Engineer: How does this starting minibinder sit on its target, glutamate-ammonia-ligase adenylyltransferase from Enterobacteriaceae?

Target sequence, possibly a single domain: MLAFSDFVQESISANPDWLAELENAPPQADEWRHYAGWLQTALEDVADEATLMRVLRQFRRRVMVRIAWAQALELVSEESTLQQLSELAQTLIVAARDWLYAACCKEWGTPCSEEGVPQPLLILGMGKLGGCELKLLLRH

Starting binder: RHKYYLGIYLLFGDDDLILGFKMYDFDKPEFRISILNIGNDDLSEEEYDRIEKEIEKNTKEYFKYLR

A model of the two together, with the target as the first chain:
């Protein structure tokens, strides 16, 4: 435990049940395949944007702890660690997109082209926090 | 009925992820901006204001690109 990063130690201190989870069901290299299902369960009763942010933030932290713990104990390869980080980011982005799109459709109506075809919500990526660099990523 | 929405998210910092979403409604001049900080650290109001302005600037450019 003392060999873990401050991030892991602080997260476990704030969420002691997470340590028991790690010990009872150690992280697997392929568990990223379950991220979407786990997140959907956590989002079932989310009704507002503030709650959405809190759930996404806690989910990200919980999985990040699992990734860091498995890396520190050498339970997974570096390649698997990078895969899990990428899949986690993608899962969070898609969940936020879908929730916000559904909420906007409920409040504002479904956005449509002039021909009446429903239009997707586009996702753009932005760069570094506070660095004022903006990197536009087109996602469909 | 709305014609088009544009969503935007933010990825900030070395180990933080911040999502920003901006919605456009072509039939109405008003649009929605949603910025979700799901990273480890809280952001100041000054940081949020700066992020929102950059989103608006780049969204305007992006919207022209889609046409």
């Amino acid at each position: 435990m003392l060999a873990f990063s401050d991030f892991v130690q602080e997260s476990i201190s704030a969420n002691p049940d997470w340590l028991a989870e790690l010990e009872n069901a150690p992280p697997q290299a392929d568990e990223w395949r379950h991220y979407a299902g786990w997140l959907q369960t956590a989002l079932e009763d989310v009704a507002d944007e503030a709650t959405l942010m809190r759930v996404l933030r806690q989910f990200r932290r919980r999985v990040m702890v699992r990734i860091a713990w498995a890396q520190a104990l050498e339970l997974v390869s570096e390649e698997s660690t990078l895969q899990q980080l990428s899949e986690l980011a993608q899962t969070l982005i898609v969940a936020a997109r879908d929730w916000l799109y559904a909420a906007c459709c409920k409040e504002w109506g479904t956005p449509c082209s002039e021909e009446g075809v429903p239009q997707p919500l586009l996702i753009l990526g932005m760069g570094k926090l506070g660095g004022c660099e903006l990197k536009l990523l087109l996602r469909h | 009925r709305h014609k088009y929405y544009l969503g935007i998210y933010l990825l900030f910092g070395d180990d933080d992820l911040i999502l920003g979403f901006k919605m456009y409604d072509f039939d109405k001049p008003e649009f929605r901006i949603s910025i979700l900080n799901i990273g480890n650290d809280d952001l100041s109001e000054e940081e949020y204001d700066r992020i929102e302005k950059e989103i608006e600037k780049n969204t305007k450019e992006y919207f022209k690109y889609l046409r």

Analyst: All structures and outcomes here come from computation, not experiment. The binder's first strand runs along the target's strand around Leu124. Its other strands cover target helices bearing Met53, Ile93 and Leu100, and its loop at 38–42 meets target Arg57 and Arg60. Each trial is compared with the template, the best design so far.

Engineer: What happens with I8M/G39D?

Analyst: The calculation strongly disfavors the pair. In the template, binder Ile8 touches target Leu124, and the backbone of binder Gly39 hydrogen-bonds to target Arg57. The variant has no reliable placement, and neither swap can be blamed individually.

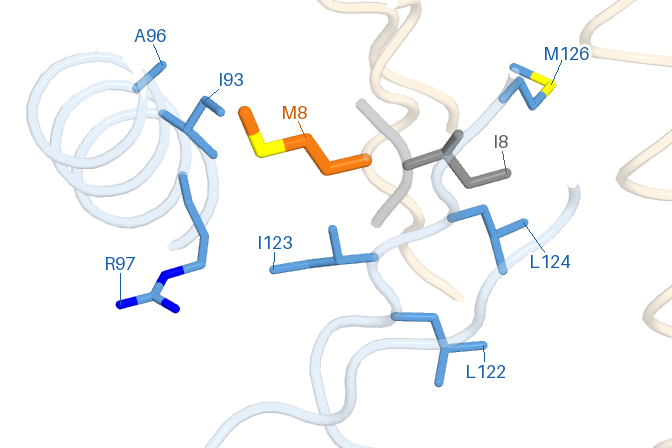
I8M near target Ile123 and Leu124, with the old side chain gray, the new one orange and target residues blue. Each close-up shows one of several predicted models, with close polar atoms joined by dashes; the text counts only contacts that most of the models share.

Engineer: And Y4W, in the binder's opening loop?

Analyst: The calculation is indifferent. Tyrosine only grazes target Pro111 and Cys112, whereas tryptophan reaches Tyr101, Cys104, Cys105, Trp108 and Pro111 and hydrogen-bonds to the Gly109 backbone. The added contact brings no advantage, so the template stays.

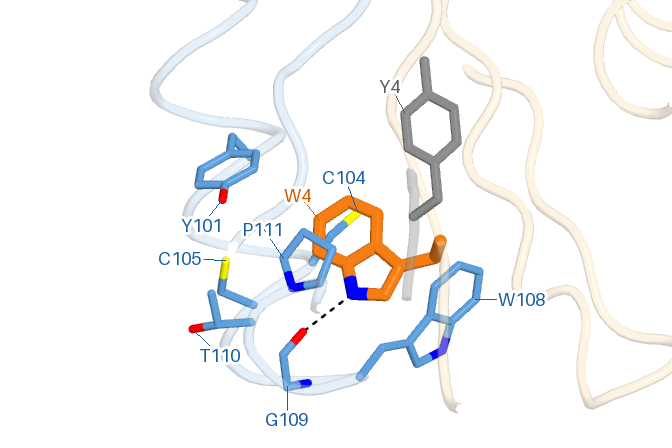
Y4W beside target Tyr101, Trp108 and Pro111.

Engineer: What about L19H, on the second strand?

Analyst: It is disfavored. Leucine rests against target Ile93, and with histidine the binding pose is uncertain. A polar ring probably suits this greasy spot poorly.

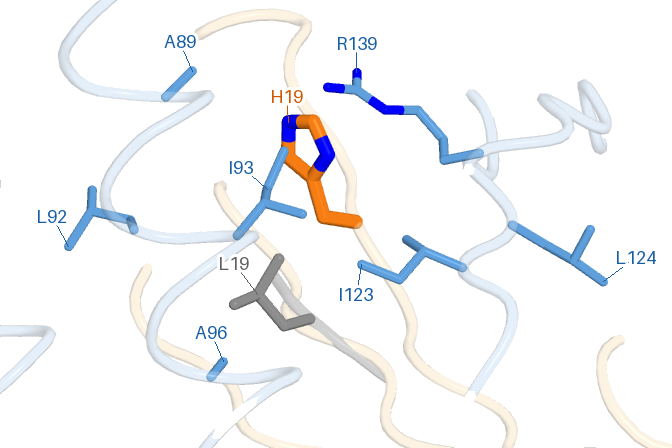
L19H, overlaid on the earlier pose, near target Leu92, Ile93 and Ala96.

Engineer: How does I38M fare?

Analyst: It comes out level, leaving the template unchanged. Methionine keeps isoleucine's contacts with target Leu56, Arg57 and Leu92, and its backbone adds a hydrogen bond to Arg60. Either hydrophobic side chain seems to serve.

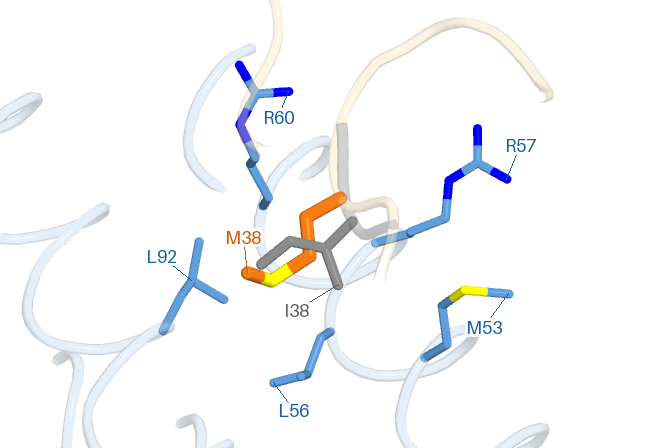
I38M among target Leu56, Arg57, Arg60 and Leu92.

Engineer: And F21L?

Analyst: The calculation has no preference, so phenylalanine stays. Its ring spans target Ala96, Arg97 and Leu100, while leucine reaches only Leu100. A new backbone hydrogen bond between binder Phe12 and target Lys128 may help compensate.

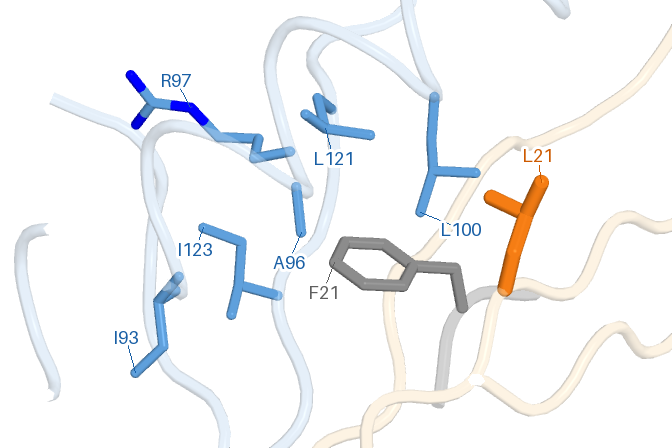
F21L facing target Ala96, Arg97 and Leu100.

Engineer: What does K3S/L6F do?

Analyst: The pair is neutral and is not kept. Binder Ser3 retains lysine's contact with target Glu114 and trades Cys112 for a hydrogen bond to the Ser113 backbone. Where binder Leu6 touches target Leu122, phenylalanine bonds to it through the backbone and reaches Leu100, Tyr101, Cys104 and Leu121.

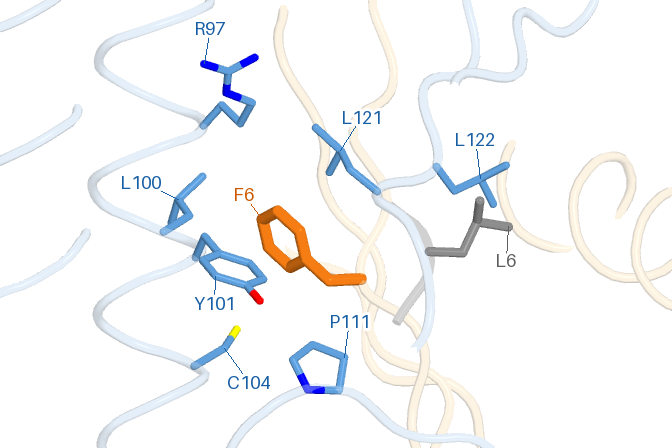
L6F near target Leu100, Tyr101, Cys104 and Leu122.

Engineer: What about Y4V?

Analyst: The calculation favors it, and it enters the template. Valine exchanges tyrosine's glancing contacts for one with target Leu122. Neighboring binder Tyr5 gains hydrogen bonds to the backbones of target Gly109 and Leu122, so the compact, strand-friendly valine may help this segment align.

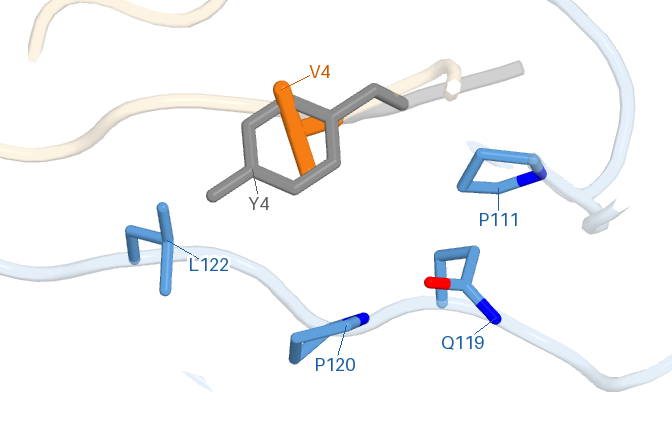
Y4V near target Pro111, Gln119 and Leu122.

Engineer: And L36V, on the third strand?

Analyst: That swap is disfavored. Leucine touches target Glu49 and Met53, but valine keeps only Met53, which binder Ile38 also loses. The shorter side chain probably leaves this helix less well covered.

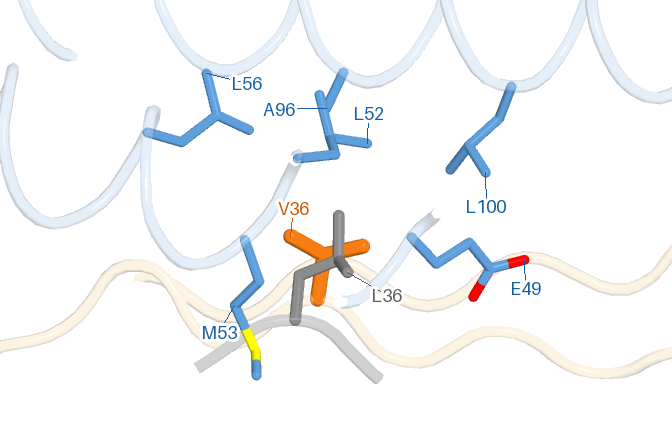
L36V facing target Glu49, Leu52 and Met53.

Engineer: How does Y24D do?

Analyst: It is heavily disfavored. Tyrosine merely brushes target Trp108, while aspartate meets Cys112 and Ser113 and hydrogen-bonds to the Glu114 backbone. Meanwhile binder Phe21, Ser34 and Ile38 lose target Ala96, Leu100 and Met53, respectively. Aspartate is a poor strand former and may unsettle the sheet.

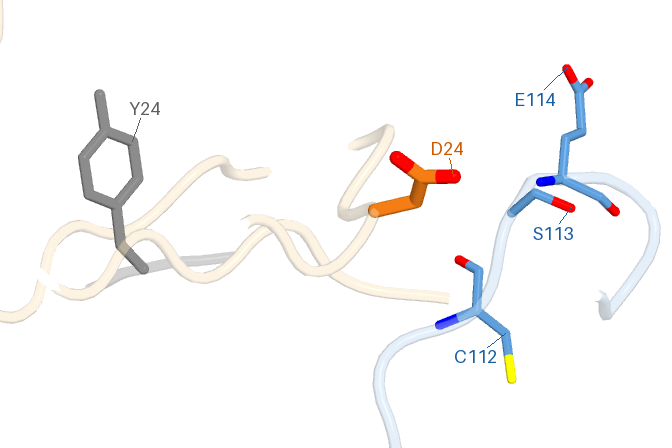
Y24D, with the old binder overlaid on the new pose, beside target Cys112, Ser113 and Glu114.

Engineer: And next door, D25R?

Analyst: This one is favored and joins Y4V in the template. Aspartate has no lasting target contact, whereas arginine lies against target Trp108, plausibly because its long, positively charged side chain suits an aromatic face. Binder Tyr5 also gains a hydrogen bond to that tryptophan's backbone.

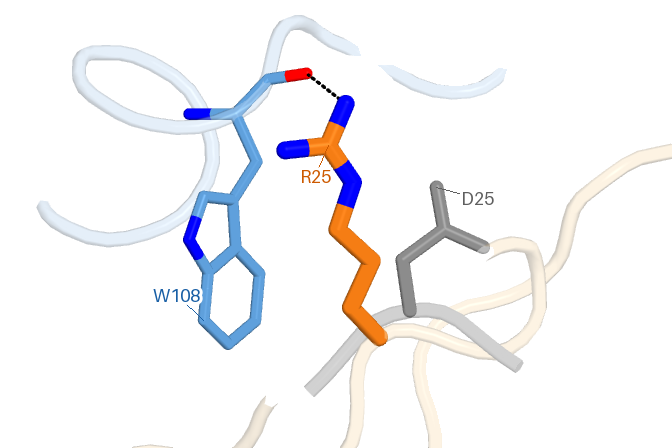
D25R beside target Trp108.

Engineer: What does V4W do now?

Analyst: The calculation disfavors it. Tryptophan leaves valine's partner, target Leu122, for the patch around Tyr101 and Trp108 that it occupies in Y4W. The pose shifts, and binder Tyr5 loses both of those residues, suggesting that the rings compete. Tryptophan matches tyrosine here but falls short of valine.

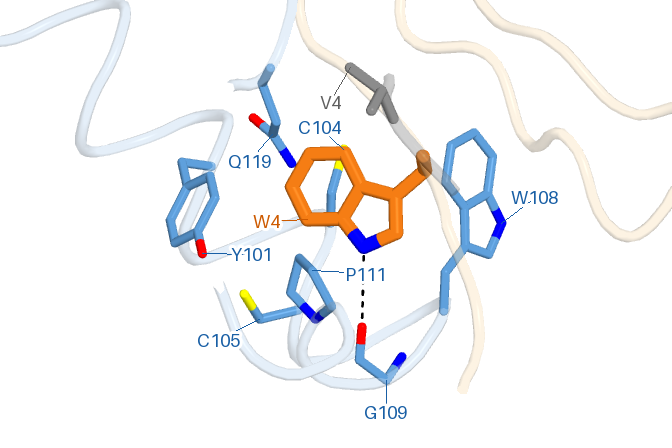
V4W near target Tyr101, Cys104, Trp108 and Pro111.

Engineer: What about H2L/N40D?

Analyst: The calculation favors the pair, and both are carried forward. Binder Leu2 gives up histidine's contact with target Ser113. Binder Asp40 replaces asparagine's contact with target Phe7 and hydrogen bonds to Arg57 and Arg61 with salt bridges to Arg60 and Arg61. Charge pairing is a plausible explanation, though neither swap is tested alone.

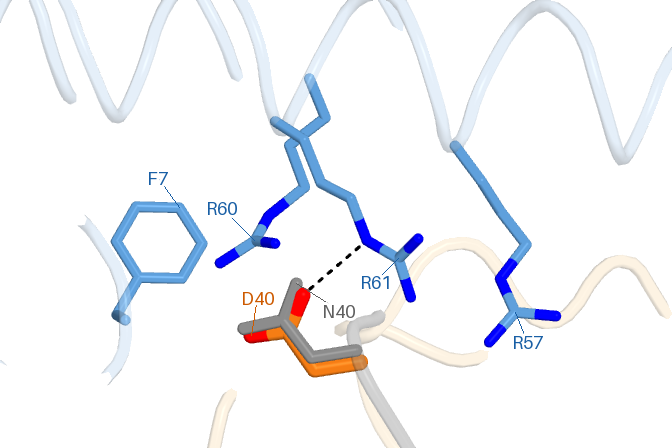
N40D near target Phe7, Arg57, Arg60 and Arg61.

Engineer: And I8L/Y62E?

Analyst: Together they are disfavored. Binder Leu8 meets target Leu124 more fully than isoleucine does, while position 62 on the binder's helix trades target Met126 for Leu134. Putting a charge against hydrophobic surface may be costly, but the swaps cannot be separated.

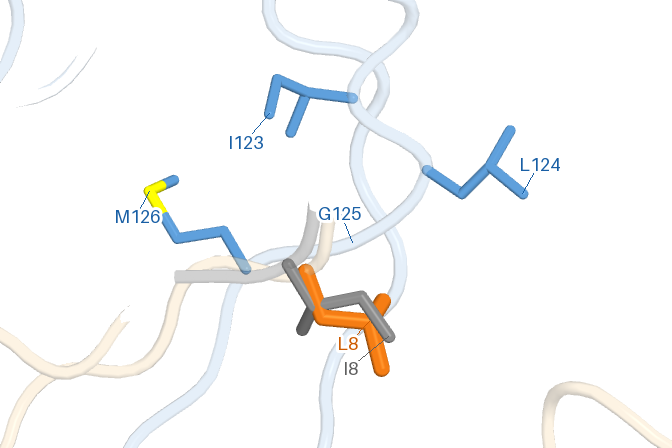
I8L beside target Leu124 and Met126.

Engineer: How about F12W?

Analyst: It is disfavored by the calculation. Both rings touch target Leu129, so the extra bulk finds no new partner. Binder Met23 loses target Tyr101, but the contacts give no clear cause.

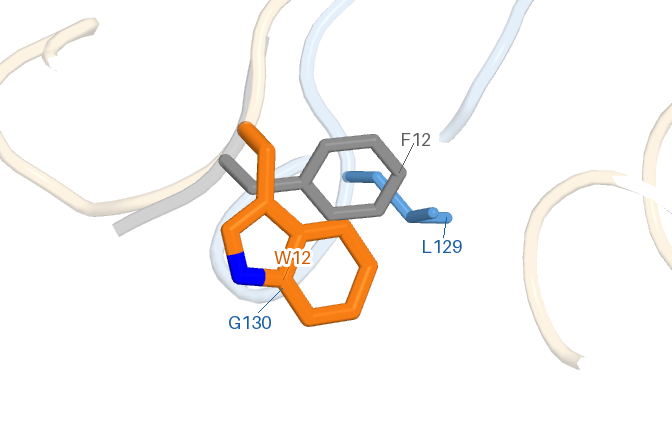
F12W next to target Leu129 and Gly130.

Engineer: And Y9F?

Analyst: It makes no real difference, so tyrosine stays. Phenylalanine keeps target Ile93 and touches Met126 in place of Ile123, Gly125 and Leu137. Its backbone hydrogen bonds move from target Leu124 and Met126 to Gly125 and Gly127. The hydroxyl appears dispensable.

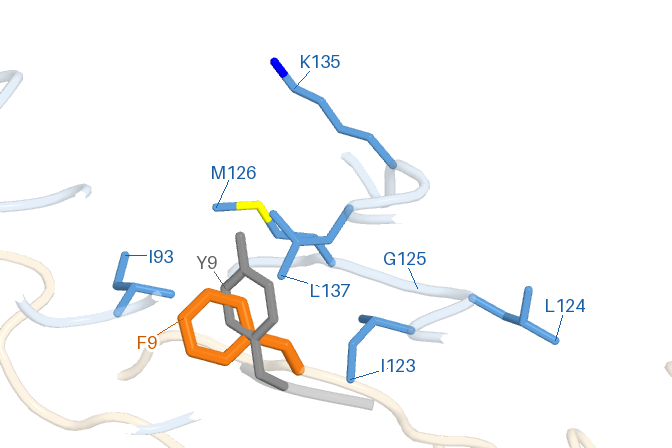
Y9F among target Ile93, Ile123, Met126 and Leu137.

Engineer: What happens with D16E?

Analyst: The calculation disfavors the longer acid. Both versions touch target Lys128, and binder Met23 again loses target Tyr101. Why the extra length hurts is unclear.

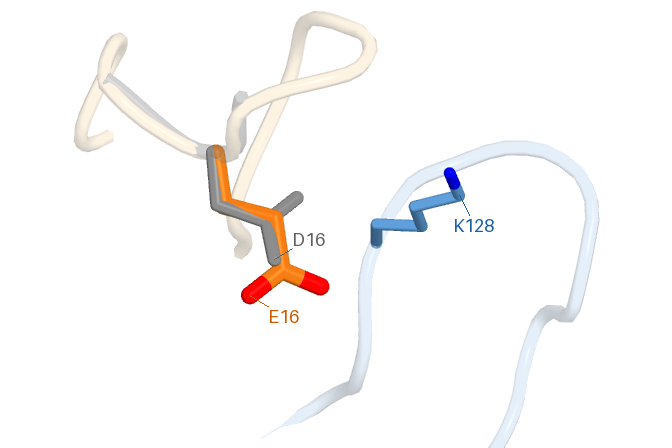
D16E beside target Lys128.

Engineer: And L6A?

Analyst: It is neither favored nor disfavored, and leucine stays. Alanine only skims target Leu121 and Leu122, largely giving up leucine's contact with Leu122. With K3S/L6F also neutral, side-chain size seems to matter little here.

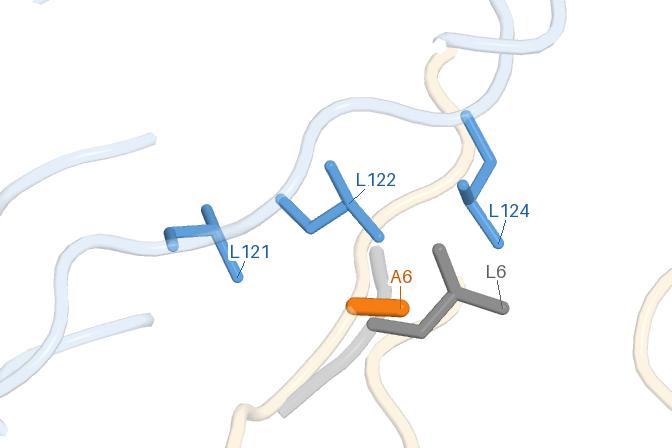
L6A near target Leu121, Leu122 and Leu124.

Engineer: Which design is best overall?

Analyst: The one carrying H2L/Y4V/D25R/N40D. The calculation strongly favors it over the start, and its interface is predicted with confidence.

Final binder: RLKVYLGIYLLFGDDDLILGFKMYRFDKPEFRISILNIGDDDLSEEEYDRIEKEIEKNTKEYFKYLR

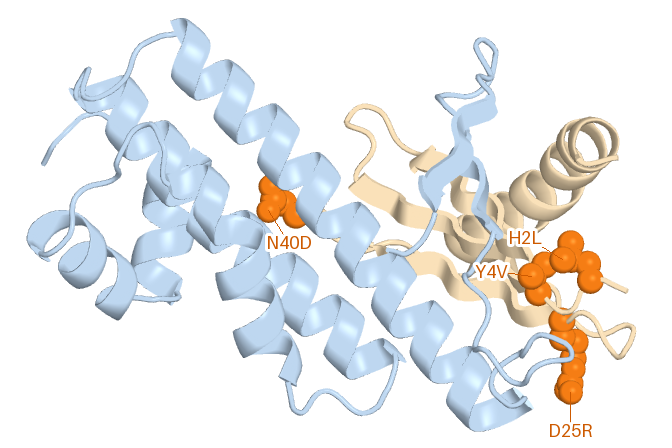
The final complex, with the target pale blue, the binder pale orange and side chains that differ from the start as orange spheres.

Engineer: So what does this target want from a binder?

Analyst: The predictions favor backbone pairing from binder Tyr5, Gly7 and Tyr9 to target Leu122, Leu124 and Met126. Beside that, they favor hydrophobic cover: binder Leu19 and an aromatic residue at 9 against target Ile93, phenylalanine or leucine at 21 against Leu100, leucine at 36 against Met53, and isoleucine or methionine at 38 against Leu56 and Leu92.

At one edge, a compact binder Val4 appears to leave Tyr5 room near target Trp108, which binder Arg25 also contacts. At the other, binder Asp40 and Asp42 complement target Arg57, Arg60 and Arg61, although Asp40 is favored only as tested with H2L.

In the binder, the predictions argue against histidine at 19, aspartate at 24, valine at 36, tryptophan at 12, glutamate at 16 and tryptophan in place of Val4, as well as the pairs I8M/G39D and I8L/Y62E. They favor side chains that suit their patch and preserve their neighbors' contacts over those that simply touch more of the target.